# Reading an Antibody Interface on Aldolase, One Substitution at a Time

The target is aldolase from *Haematospirillum*, possibly a single domain of the protein.

Target sequence: MAEVFRDREKAFEAQFGHDQDLAFRIRARGNKVLGLWVAEALGIAGGGAEEYARSLVAVALEKAGEEGVIRKILTDFQERDVDMTEARLKVKIEKIMVEARDSILRDG

Starting antibody, heavy-chain and light-chain variable domains: VH: EVHLVESGGGLVQPGRSLRLSCAASGFTFSDYRMHWVRQAPGKGLEWVSDIFADEGRTGYADSVKGRFTVSRDNAKNSLYLQMNSLRGEDTAIYYCAKGRGYDEFSGHFGMAVWGQGTTVTVSS VL: DIQMTQSPILLSASVGDRVTITCRASQSISNFLNWYQQRTNGSPRLLIYAASNLHSGVPSRFSGSGSGTDFTLTINSLQPDDEADYYCQQKYGRPPITFGAGTRLEIK

Structure prediction before any mutation:
């Protein structure tokens, strides 16, 4: 009886840890892909594209999170006269995150 | 296949107006920035105007600002150019061109698809 | 406004030749430079986007290079169908979008 309850508790803790790790990996890959896509649209080439992606990831880790990322991208696009709305950007981000999830699940 | 077809050109007197249309097919028109580009006889290409996919932002060359108005009807897959107070120097072939889509990764920053053009002649 | 200075205005060459057309921007435009071809009585056709990327369906004998203010279009092994006018075009930040004055390439 006690051993069965302990085994169930360990299973829940392991599943919770696995789910959090999976979510983090999906977000990390998705944010990198998003950052590289934005950098290309802004005309940032070479190592600068990796640097831009890194700056975007940094914004994603701030308190505002996703809202901060969206504001940064839209501001950068407006400065470069790139045609993008908040609604369309949200759809693109969702698509990128879905593709990142599928990629990680395939590999994993 | 992506197609753009301009219409509405013709012979008009200086000071008069014309409205050009561009019918789009073969792509999701509402996702794409669209352009008008003109070419005077024997001359090079001159950008005239553009409009964002959401109809919110427009741009104009200085030579047409205040006289020309670009618009679009995404439900009809159509782009328009209202040309008022026409002058002799507006005589040209007018091309409709497909610009960048909001979702395009590499920046088809160029105008990847062009129509065959419609001719506007402004003469007394 | 960003002005594009294109040279030469007229170029005459033979089938099989290698030719170079240059375009200079009045200020840095990063890699936001496109090249177009226009055959007699034809509509413009996109050749190169973002300075060096070959548009789909364009023969590999066309190539582009440059960044900042100085750009080149190179055509290796000229073919008869390459007789045309060639235009560079910038899209850096806000309108207006501007074209170079064009280069006419004649095939002997």
């Amino acid at each position: 009886m006690a051993e069965v309850f302990r085994d169930r508790e360990k299973a829940f803790e392991a599943q919770f840890g696995h789910d959090q790790d999976l979510a983090f990996r999906i977000r990390a890959r998705g944010n990198k892909v998003l950052g590289l896509w934005v950098a290309e649209a802004l005309g940032i080439a070479g190592g600068g594209a990796e640097e831009y992606a890194r700056s975007l990831v940094a914004v994603a880790l701030e308190k505002a999170g996703e809202e901060g990322v969206i504001r940064k991208i839209l501001t950068d696009f407006q400065e470069r006269d790139v045609d993008m709305t908040e609604a369309r950007l949200k759809v693109k981000i969702e698509k990128i995150m879905v593709e990142a999830r599928d990629s990680i699940l395939r590999d994993g | 296949e992506v197609h753009l077809v301009e219409s509405g050109g013709g012979l008009v007197q200086p000071g008069r107006s014309l409205r050009l249309s561009c019918a789009a097919s073969g792509f999701t028109f509402s996702d794409y920035r669209m352009h008008w580009v003109r070419q005077a006889p024997g001359k090079g290409l001159e950008w005239v105007s553009d409009i964002f996919a959401d109809e919110g932002r427009t741009g104009y060359a200085d030579s047409v600002k205040g006289r020309f108005t670009v618009s679009r009807d995404n439900a009809k897959n159509s782009l328009y150019l209202q040309m008022n107070s026409l002058r002799g120097e507006d005589t040209a072939i007018y091309y409709c061109a497909k610009g960048r889509g909001y979702d395009e990764f590499s920046g088809h920053f160029g105008m990847a698809v062009w129509g065959q053009g419609t001719t506007v002649t402004v003469s007394s | 406004d960003i002005q594009m200075t294109q040279s030469p205005i007229l170029l005459s060459a033979s089938v099989g030749d290698r030719v170079t057309i240059t375009c200079r921007a009045s200020q840095s435009i990063s890699n936001f430079l496109n090249w177009y071809q226009q055959r007699t009585n034809g509509s413009p056709r996109l050749l190169i986007y973002a300075a060096s990327n070959l548009h789909s369906g364009v023969p590999s004998r066309f190539s582009g290079s440059g960044s900042g203010t100085d750009f080149t279009l190179t055509i290796n092994s000229l073919q008869p169908d390459d007789e045309a006018d060639y235009y560079c075009q910038q899209k850096y930040g806000r309108p207006p979008i501007t074209f170079g004055a064009g280069t006419r390439l004649e095939i002997k």

Every structure and every binding outcome below was computed, not measured in a laboratory. Residues are numbered sequentially along each chain.

## CDR-H2 and CDR-H3 near the D81–D83 loop

Trial 1 was the heavy-chain substitution F52W. F52 sits in CDR-H2, where its ring lay against target D81, V82 and D83, a short loop with two acidic residues. The variant is expected to be a weaker binder than the starting design, which stayed the incumbent. The model could not place W52 with confidence, so the contacts of F52 had no clear replacement. Tryptophan's greater bulk may be hard to fit here.

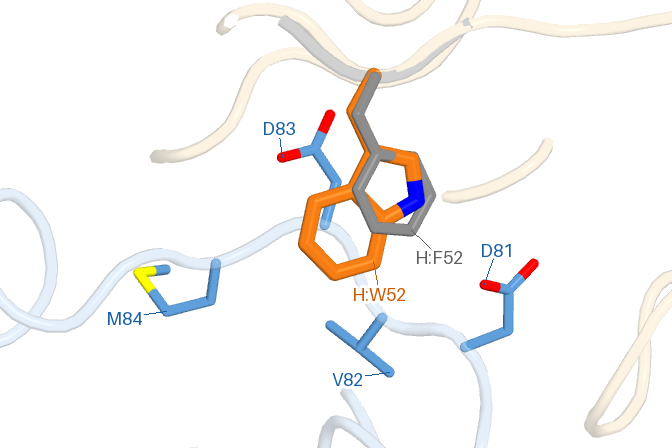
Heavy-chain F52W beside target D81, V82, D83 and M84, with the old side chain in gray, the new one in orange and the target in blue. The close-ups each come from a single predicted structure, whose polar contacts are dashed; the description keeps to bonds found in a majority of the models.

Trial 2 paired two heavy-chain substitutions in CDR-H3, Y102F and F109H. Y102 rested on target M84 and R88, while F109 rested on A41. Together the changes are predicted to be beneficial, and the double variant became the incumbent. F102 kept the contacts with M84 and R88, and H109 kept the one with A41. The contacts therefore don't explain the gain, and the pairing leaves open which substitution deserves the credit.

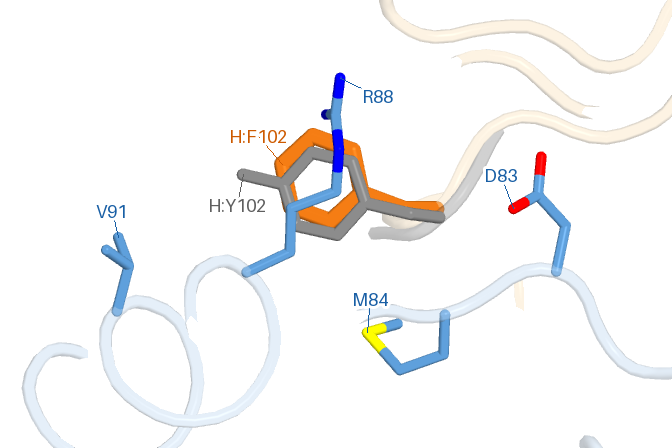
Heavy-chain Y102F near target D83, M84, R88 and V91.

Trial 3 returned to CDR-H2 with heavy-chain F52R and A53P. F52 still covered D81, V82 and D83, and the backbone of A53 formed a hydrogen bond with D83. This pair is predicted to be deleterious, so the incumbent stayed. R52 did form salt bridges with D81 and D83, and heavy-chain R33 gained one with D83. But P53 only lay against D83, without the backbone hydrogen bond, and light-chain K91 lost its hydrogen bond to the backbone of R80. Added positive charge suits an acidic loop, yet here it apparently did not make up for what was lost. The two substitutions can't be judged separately.

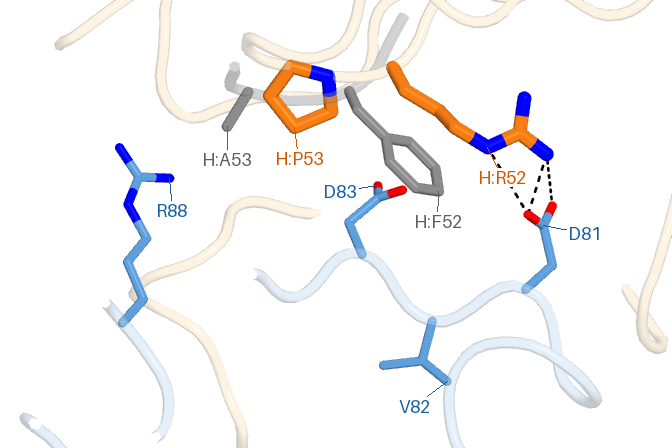
Heavy-chain F52R and A53P near target D81, V82, D83 and R88.

## The light-chain side: CDR-L1 and CDR-L3

Trial 4 combined light-chain F32Y in CDR-L1 with K91Q in CDR-L3. F32 nestled against target L42, G43 and R80. K91 was busier: its side chain hydrogen-bonded to the backbone of R80 and D81 and formed a salt bridge with D81. The pair is expected to be a much weaker binder, and the incumbent was kept. Neither Y32 nor Q91 settled into a reliable position. Glutamine carries no charge, so it cannot replace the salt bridge with D81, which may be part of the reason, though the effect of F32Y is mixed in.

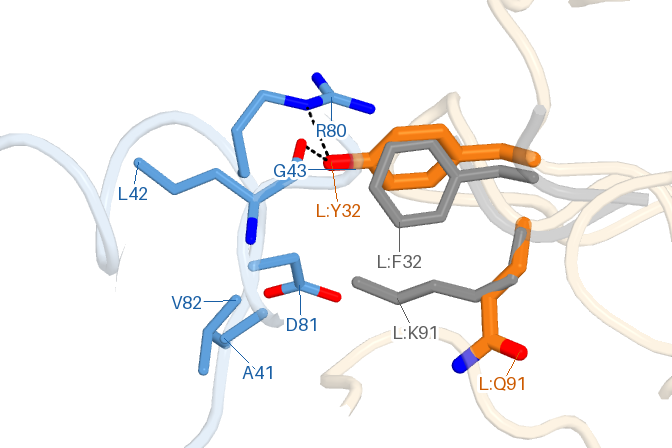
Light-chain F32Y and K91Q near target A41, L42, G43, R80, D81 and V82.

## CDR-H3 against the target helices

Trial 5 was heavy-chain S106P, in CDR-H3. S106 made only slight contact with target E40. The substitution is predicted to be beneficial, and the P106 design became the incumbent. The new proline lay against W37, A41 and F77, a largely nonpolar patch that probably suits its nonpolar ring better than a small polar serine. The gain came despite two losses: the salt bridge between heavy-chain D103 and target K92, and the contact between light-chain F32 and R80.

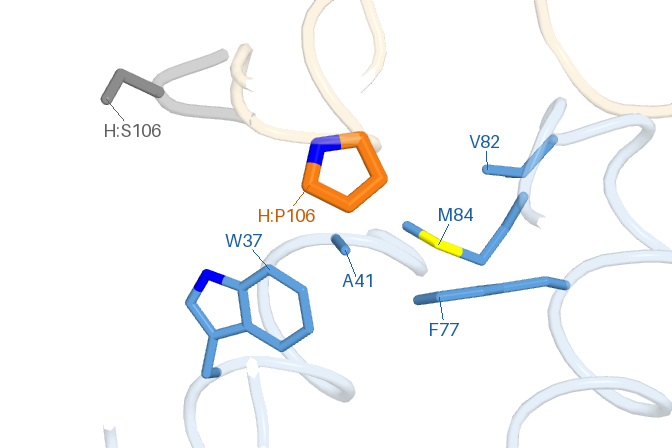
Heavy-chain S106P near target W37, A41, F77, V82 and M84, with the old binder laid onto the new pose.

Trial 6 joined heavy-chain F105Y with light-chain R94I. In the incumbent, F105 lay against target W37, E40 and A41, while R94, in CDR-L3, just reached E79 and D81. The double variant is expected to be a far weaker binder, and it was not carried forward. Y105 kept E40 but lost W37 and A41, and I94 had no lasting contact with the target. P106 also moved off F77 and onto E40, and K91 lost its hydrogen bond to the backbone of R80. Tyrosine's added hydroxyl may sit poorly among nonpolar neighbors, but the loss of positive charge at position 94 could matter too.

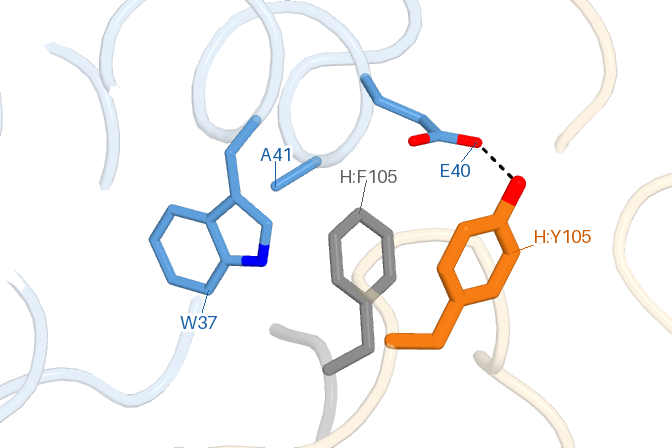
Heavy-chain F105Y near target W37, E40 and A41.

Trial 7 put heavy-chain R100N, in CDR-H3, together with light-chain K91Q. The side chain of R100 hydrogen-bonded to the backbone of D83, and K91 held the backbone of R80 and D81 as well as the charge of D81. The combination is predicted to be strongly deleterious, leaving the incumbent in place. Neither new side chain had a dependable position. Both substitutions removed a positive charge facing acidic residues, a plausible shared cause, but the trial cannot divide the damage between them.

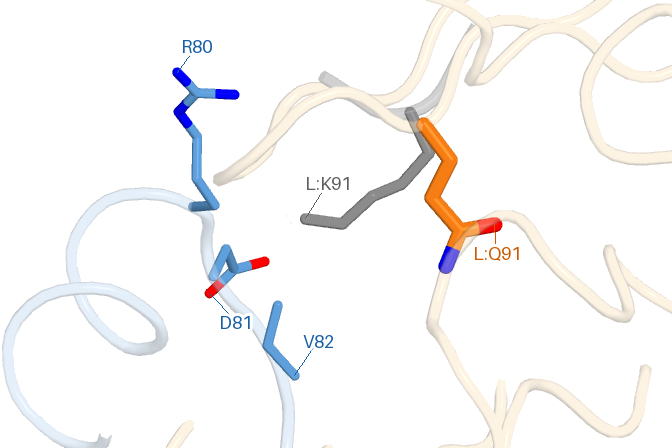
Light-chain K91Q near target R80, D81 and V82, with the variant laid onto the earlier design's pose.

## CDR-H2 and CDR-L1 at the edges

Trial 8 was heavy-chain R57N, in CDR-H2. In the incumbent, R57 lay along target Q78. This single substitution is expected to give a much weaker binder, and R57 was retained. N57 was not placed with any certainty. Asparagine is shorter and uncharged, so it probably can't match arginine's reach or its attraction to the nearby acidic loop.

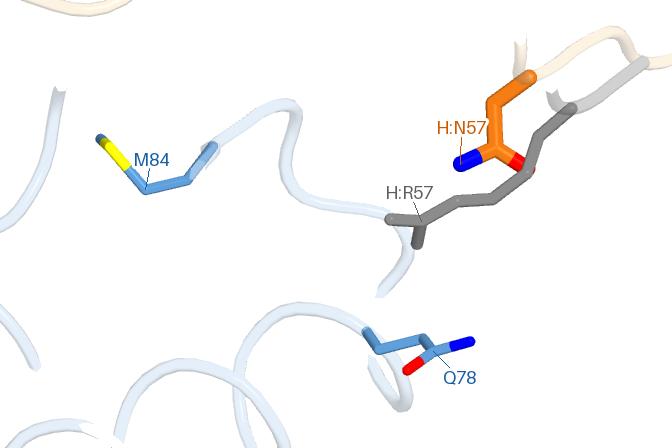
Heavy-chain R57N near target Q78 and M84.

Trial 9 was light-chain F32L, in CDR-L1. F32 was in contact with target L42 and G43. Though both residues are nonpolar, the change is predicted to be strongly deleterious, and F32 stayed. The position of L32 was uncertain. Leucine is smaller and has no aromatic ring, so it likely covers this spot less well.

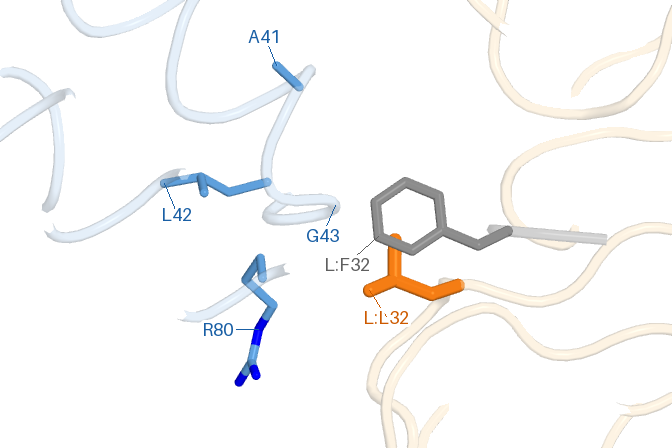
Light-chain F32L near target A41, L42, G43 and R80.

## More of CDR-H3, and its neighbor CDR-L3

Trial 10 was heavy-chain G107N, next to P106. G107 only grazed target A41. The variant is expected to be a weaker binder, so the incumbent held. N107 gained a hydrogen bond to E40, and D103 regained its salt bridge with K92. Meanwhile, F105 lost A41 and P106 lost F77. The added side chain may have disturbed its nonpolar neighbors, at a cost its new polar contacts did not repay.

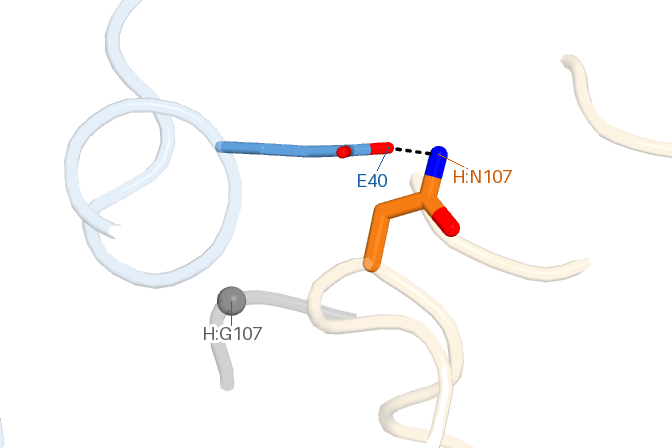
Heavy-chain G107N near target E40, with the old binder laid onto the new pose.

Trial 11 was heavy-chain R100Y. R100 used its side chain to hydrogen-bond to the backbone of target D83. The substitution is predicted to be strongly deleterious, and the incumbent was unchanged. Y100 kept that hydrogen bond and even lay against D83, so losing the bond cannot be the cause. However, F105 lost W37 and A41, and P106 lost F77. The missing positive charge beside an acidic loop may also have counted.

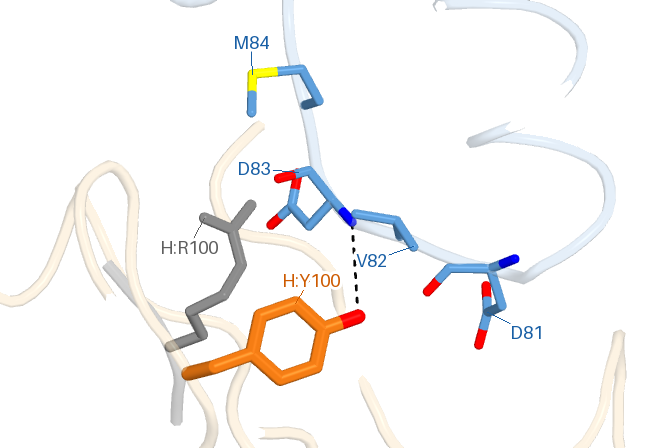
Heavy-chain R100Y near target D81, V82, D83 and M84.

Trial 12 combined heavy-chain R100H and F105Y. R100 held the backbone of D83, and F105 covered W37, E40 and A41. The pair is expected to be a far weaker binder, and neither substitution was adopted. The model was unsure of both new side chains. Histidine is usually mostly uncharged at neutral pH, so a weaker attraction to the acidic loop is one possible factor, alongside the change at F105.

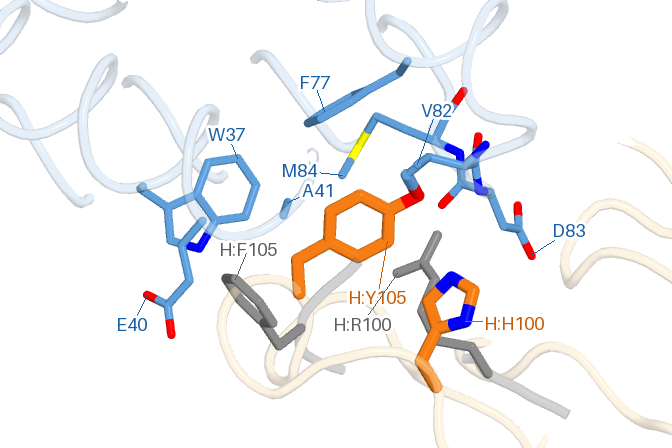
Heavy-chain R100H and F105Y near target W37, E40, A41, F77, V82, D83 and M84.

Trial 13 was light-chain G93R, in CDR-L3. G93 made only light contact with target R80 and D81. The variant is predicted to be deleterious, and the incumbent remained. R93 formed a salt bridge with E79 but also brought its positive charge close to R80, and the whole binding pose shifted. R57 gained a salt bridge with D81, and R100 exchanged the backbone of D83 for E40 and A41. F105 lost A41, and P106 lost W37. The repulsion from R80 and the bulk added at a glycine may both have contributed.

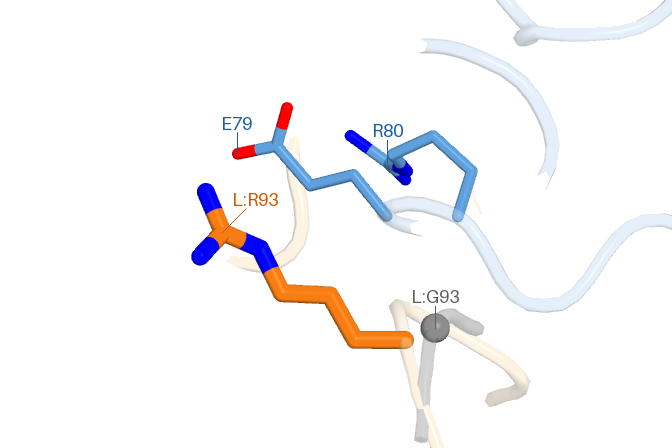
Light-chain G93R near target E79 and R80.

Trial 14 was heavy-chain G107D, at the glycine that brushed against A41. It is expected to be a much weaker binder, and G107 was kept. D107 came only marginally near E40, another acid, so charge repulsion is a likely factor. P106 again lost F77. Elsewhere, R57 gained a salt bridge with D81 and heavy-chain E55 a contact with T85, without rescuing the prediction.

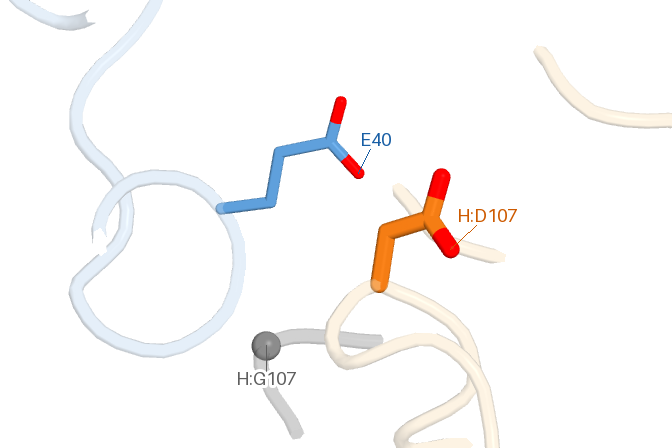
Heavy-chain G107D near target E40, with the old binder laid onto the new pose.

## CDR-H1, CDR-H3 and CDR-H2 around the target loop

Trial 15 paired heavy-chain D31G, in CDR-H1, with P106D. D31 had a marginal contact with target R88, while P106 lay against W37, A41 and F77. Together they are predicted to be strongly deleterious, and the incumbent stood. Neither new residue was positioned reliably. A charged aspartate is probably a poor match for the nonpolar patch that P106 covered, though D31G may have added to the harm.

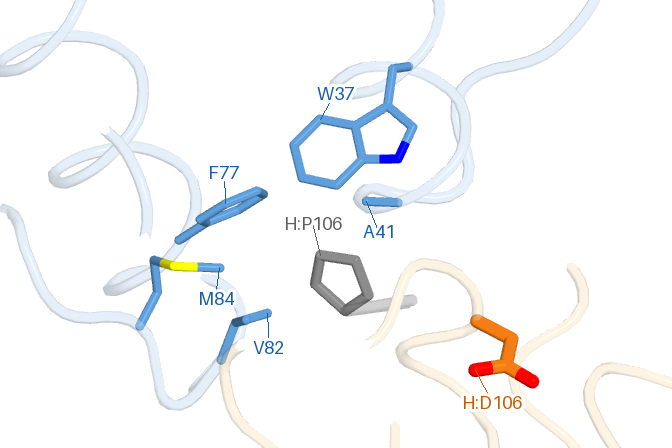
Heavy-chain P106D near target W37, A41, F77, V82 and M84, with the variant laid onto the earlier design's pose.

Trial 16 was heavy-chain D103E, in CDR-H3. D103 had no lasting contact with the target in the incumbent. The substitution is predicted to be beneficial, and the E103 design became the incumbent. E103 keeps the negative charge on a longer side chain, yet it only just approached R88. That is too little contact to explain the improvement.

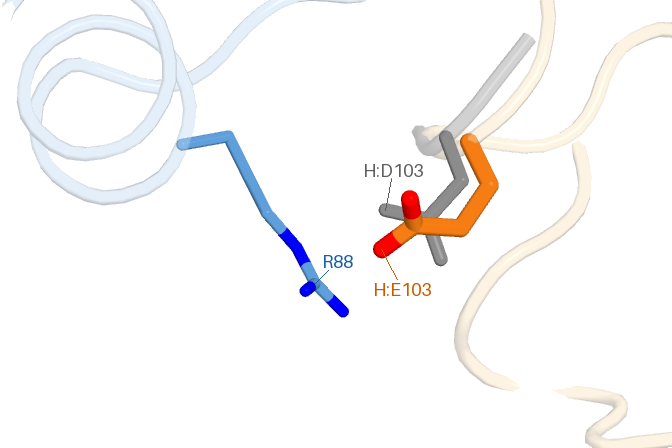
Heavy-chain D103E near target R88.

Trial 17 was heavy-chain F52W again, now in the updated incumbent, where F52 still covered D81, V82 and D83. It is expected to be a much weaker binder, and F52 was retained. This time W52 was placed, against V82 and D83, but contact with D81 was lost, both by this residue and by light-chain P95. As before, tryptophan's size may be the difficulty.

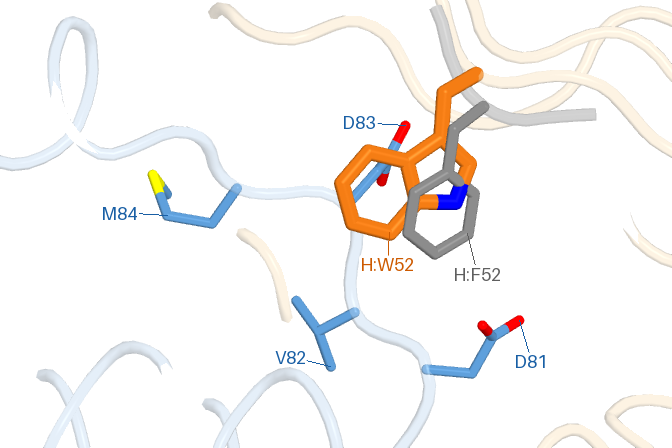
Heavy-chain F52W, in the updated design, near target D81, V82, D83 and M84.

The best design overall was therefore the one from trial 16, carrying heavy-chain Y102F, D103E, S106P and F109H. It is predicted to be a far stronger binder than the start, with moderate confidence in its modelled interface.

Final antibody, heavy-chain and light-chain variable domains: VH: EVHLVESGGGLVQPGRSLRLSCAASGFTFSDYRMHWVRQAPGKGLEWVSDIFADEGRTGYADSVKGRFTVSRDNAKNSLYLQMNSLRGEDTAIYYCAKGRGFEEFPGHHGMAVWGQGTTVTVSS VL: DIQMTQSPILLSASVGDRVTITCRASQSISNFLNWYQQRTNGSPRLLIYAASNLHSGVPSRFSGSGSGTDFTLTINSLQPDDEADYYCQQKYGRPPITFGAGTRLEIK

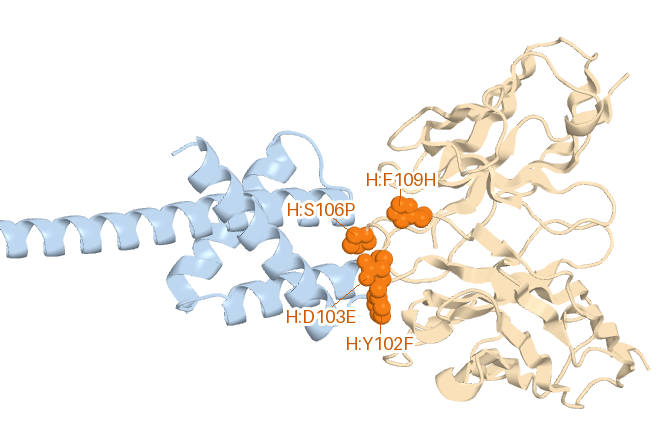
The whole final complex, with the target in pale blue, the binder in pale orange and the side chains that differ from the start as orange spheres.

## What this target wants from a binder

The predictions favor positive charge around the target's acidic D81–D83 loop. Heavy-chain R57 and R100 each looked important when changed alone. Light-chain K91 probably belongs with them, though K91Q was only tried alongside other substitutions. Heavy-chain R33, untested, makes a salt bridge with D81 in the final model. Charge is not enough by itself, however: F52R came with new salt bridges and still lost, in company with A53P. At heavy-chain position 52, phenylalanine is favored over the larger tryptophan.

The helical patch of W37, A41 and F77 favors nonpolar side chains. Proline did well at heavy-chain 106, and phenylalanine at 105 appears worth keeping, although F105Y was never tested alone. Light-chain F32 looks valuable beside L42 and G43, where leucine fell short.

What to avoid, on these predictions, is a side chain at heavy-chain G107, above all an acidic one near E40, or an arginine at light-chain G93 near R80. A new hydrogen bond or salt bridge is no guarantee of a gain, since several losing variants had one. The benefits of D103E and of the Y102F and F109H pair remain unexplained by their contacts, so they are better treated as observations than as rules.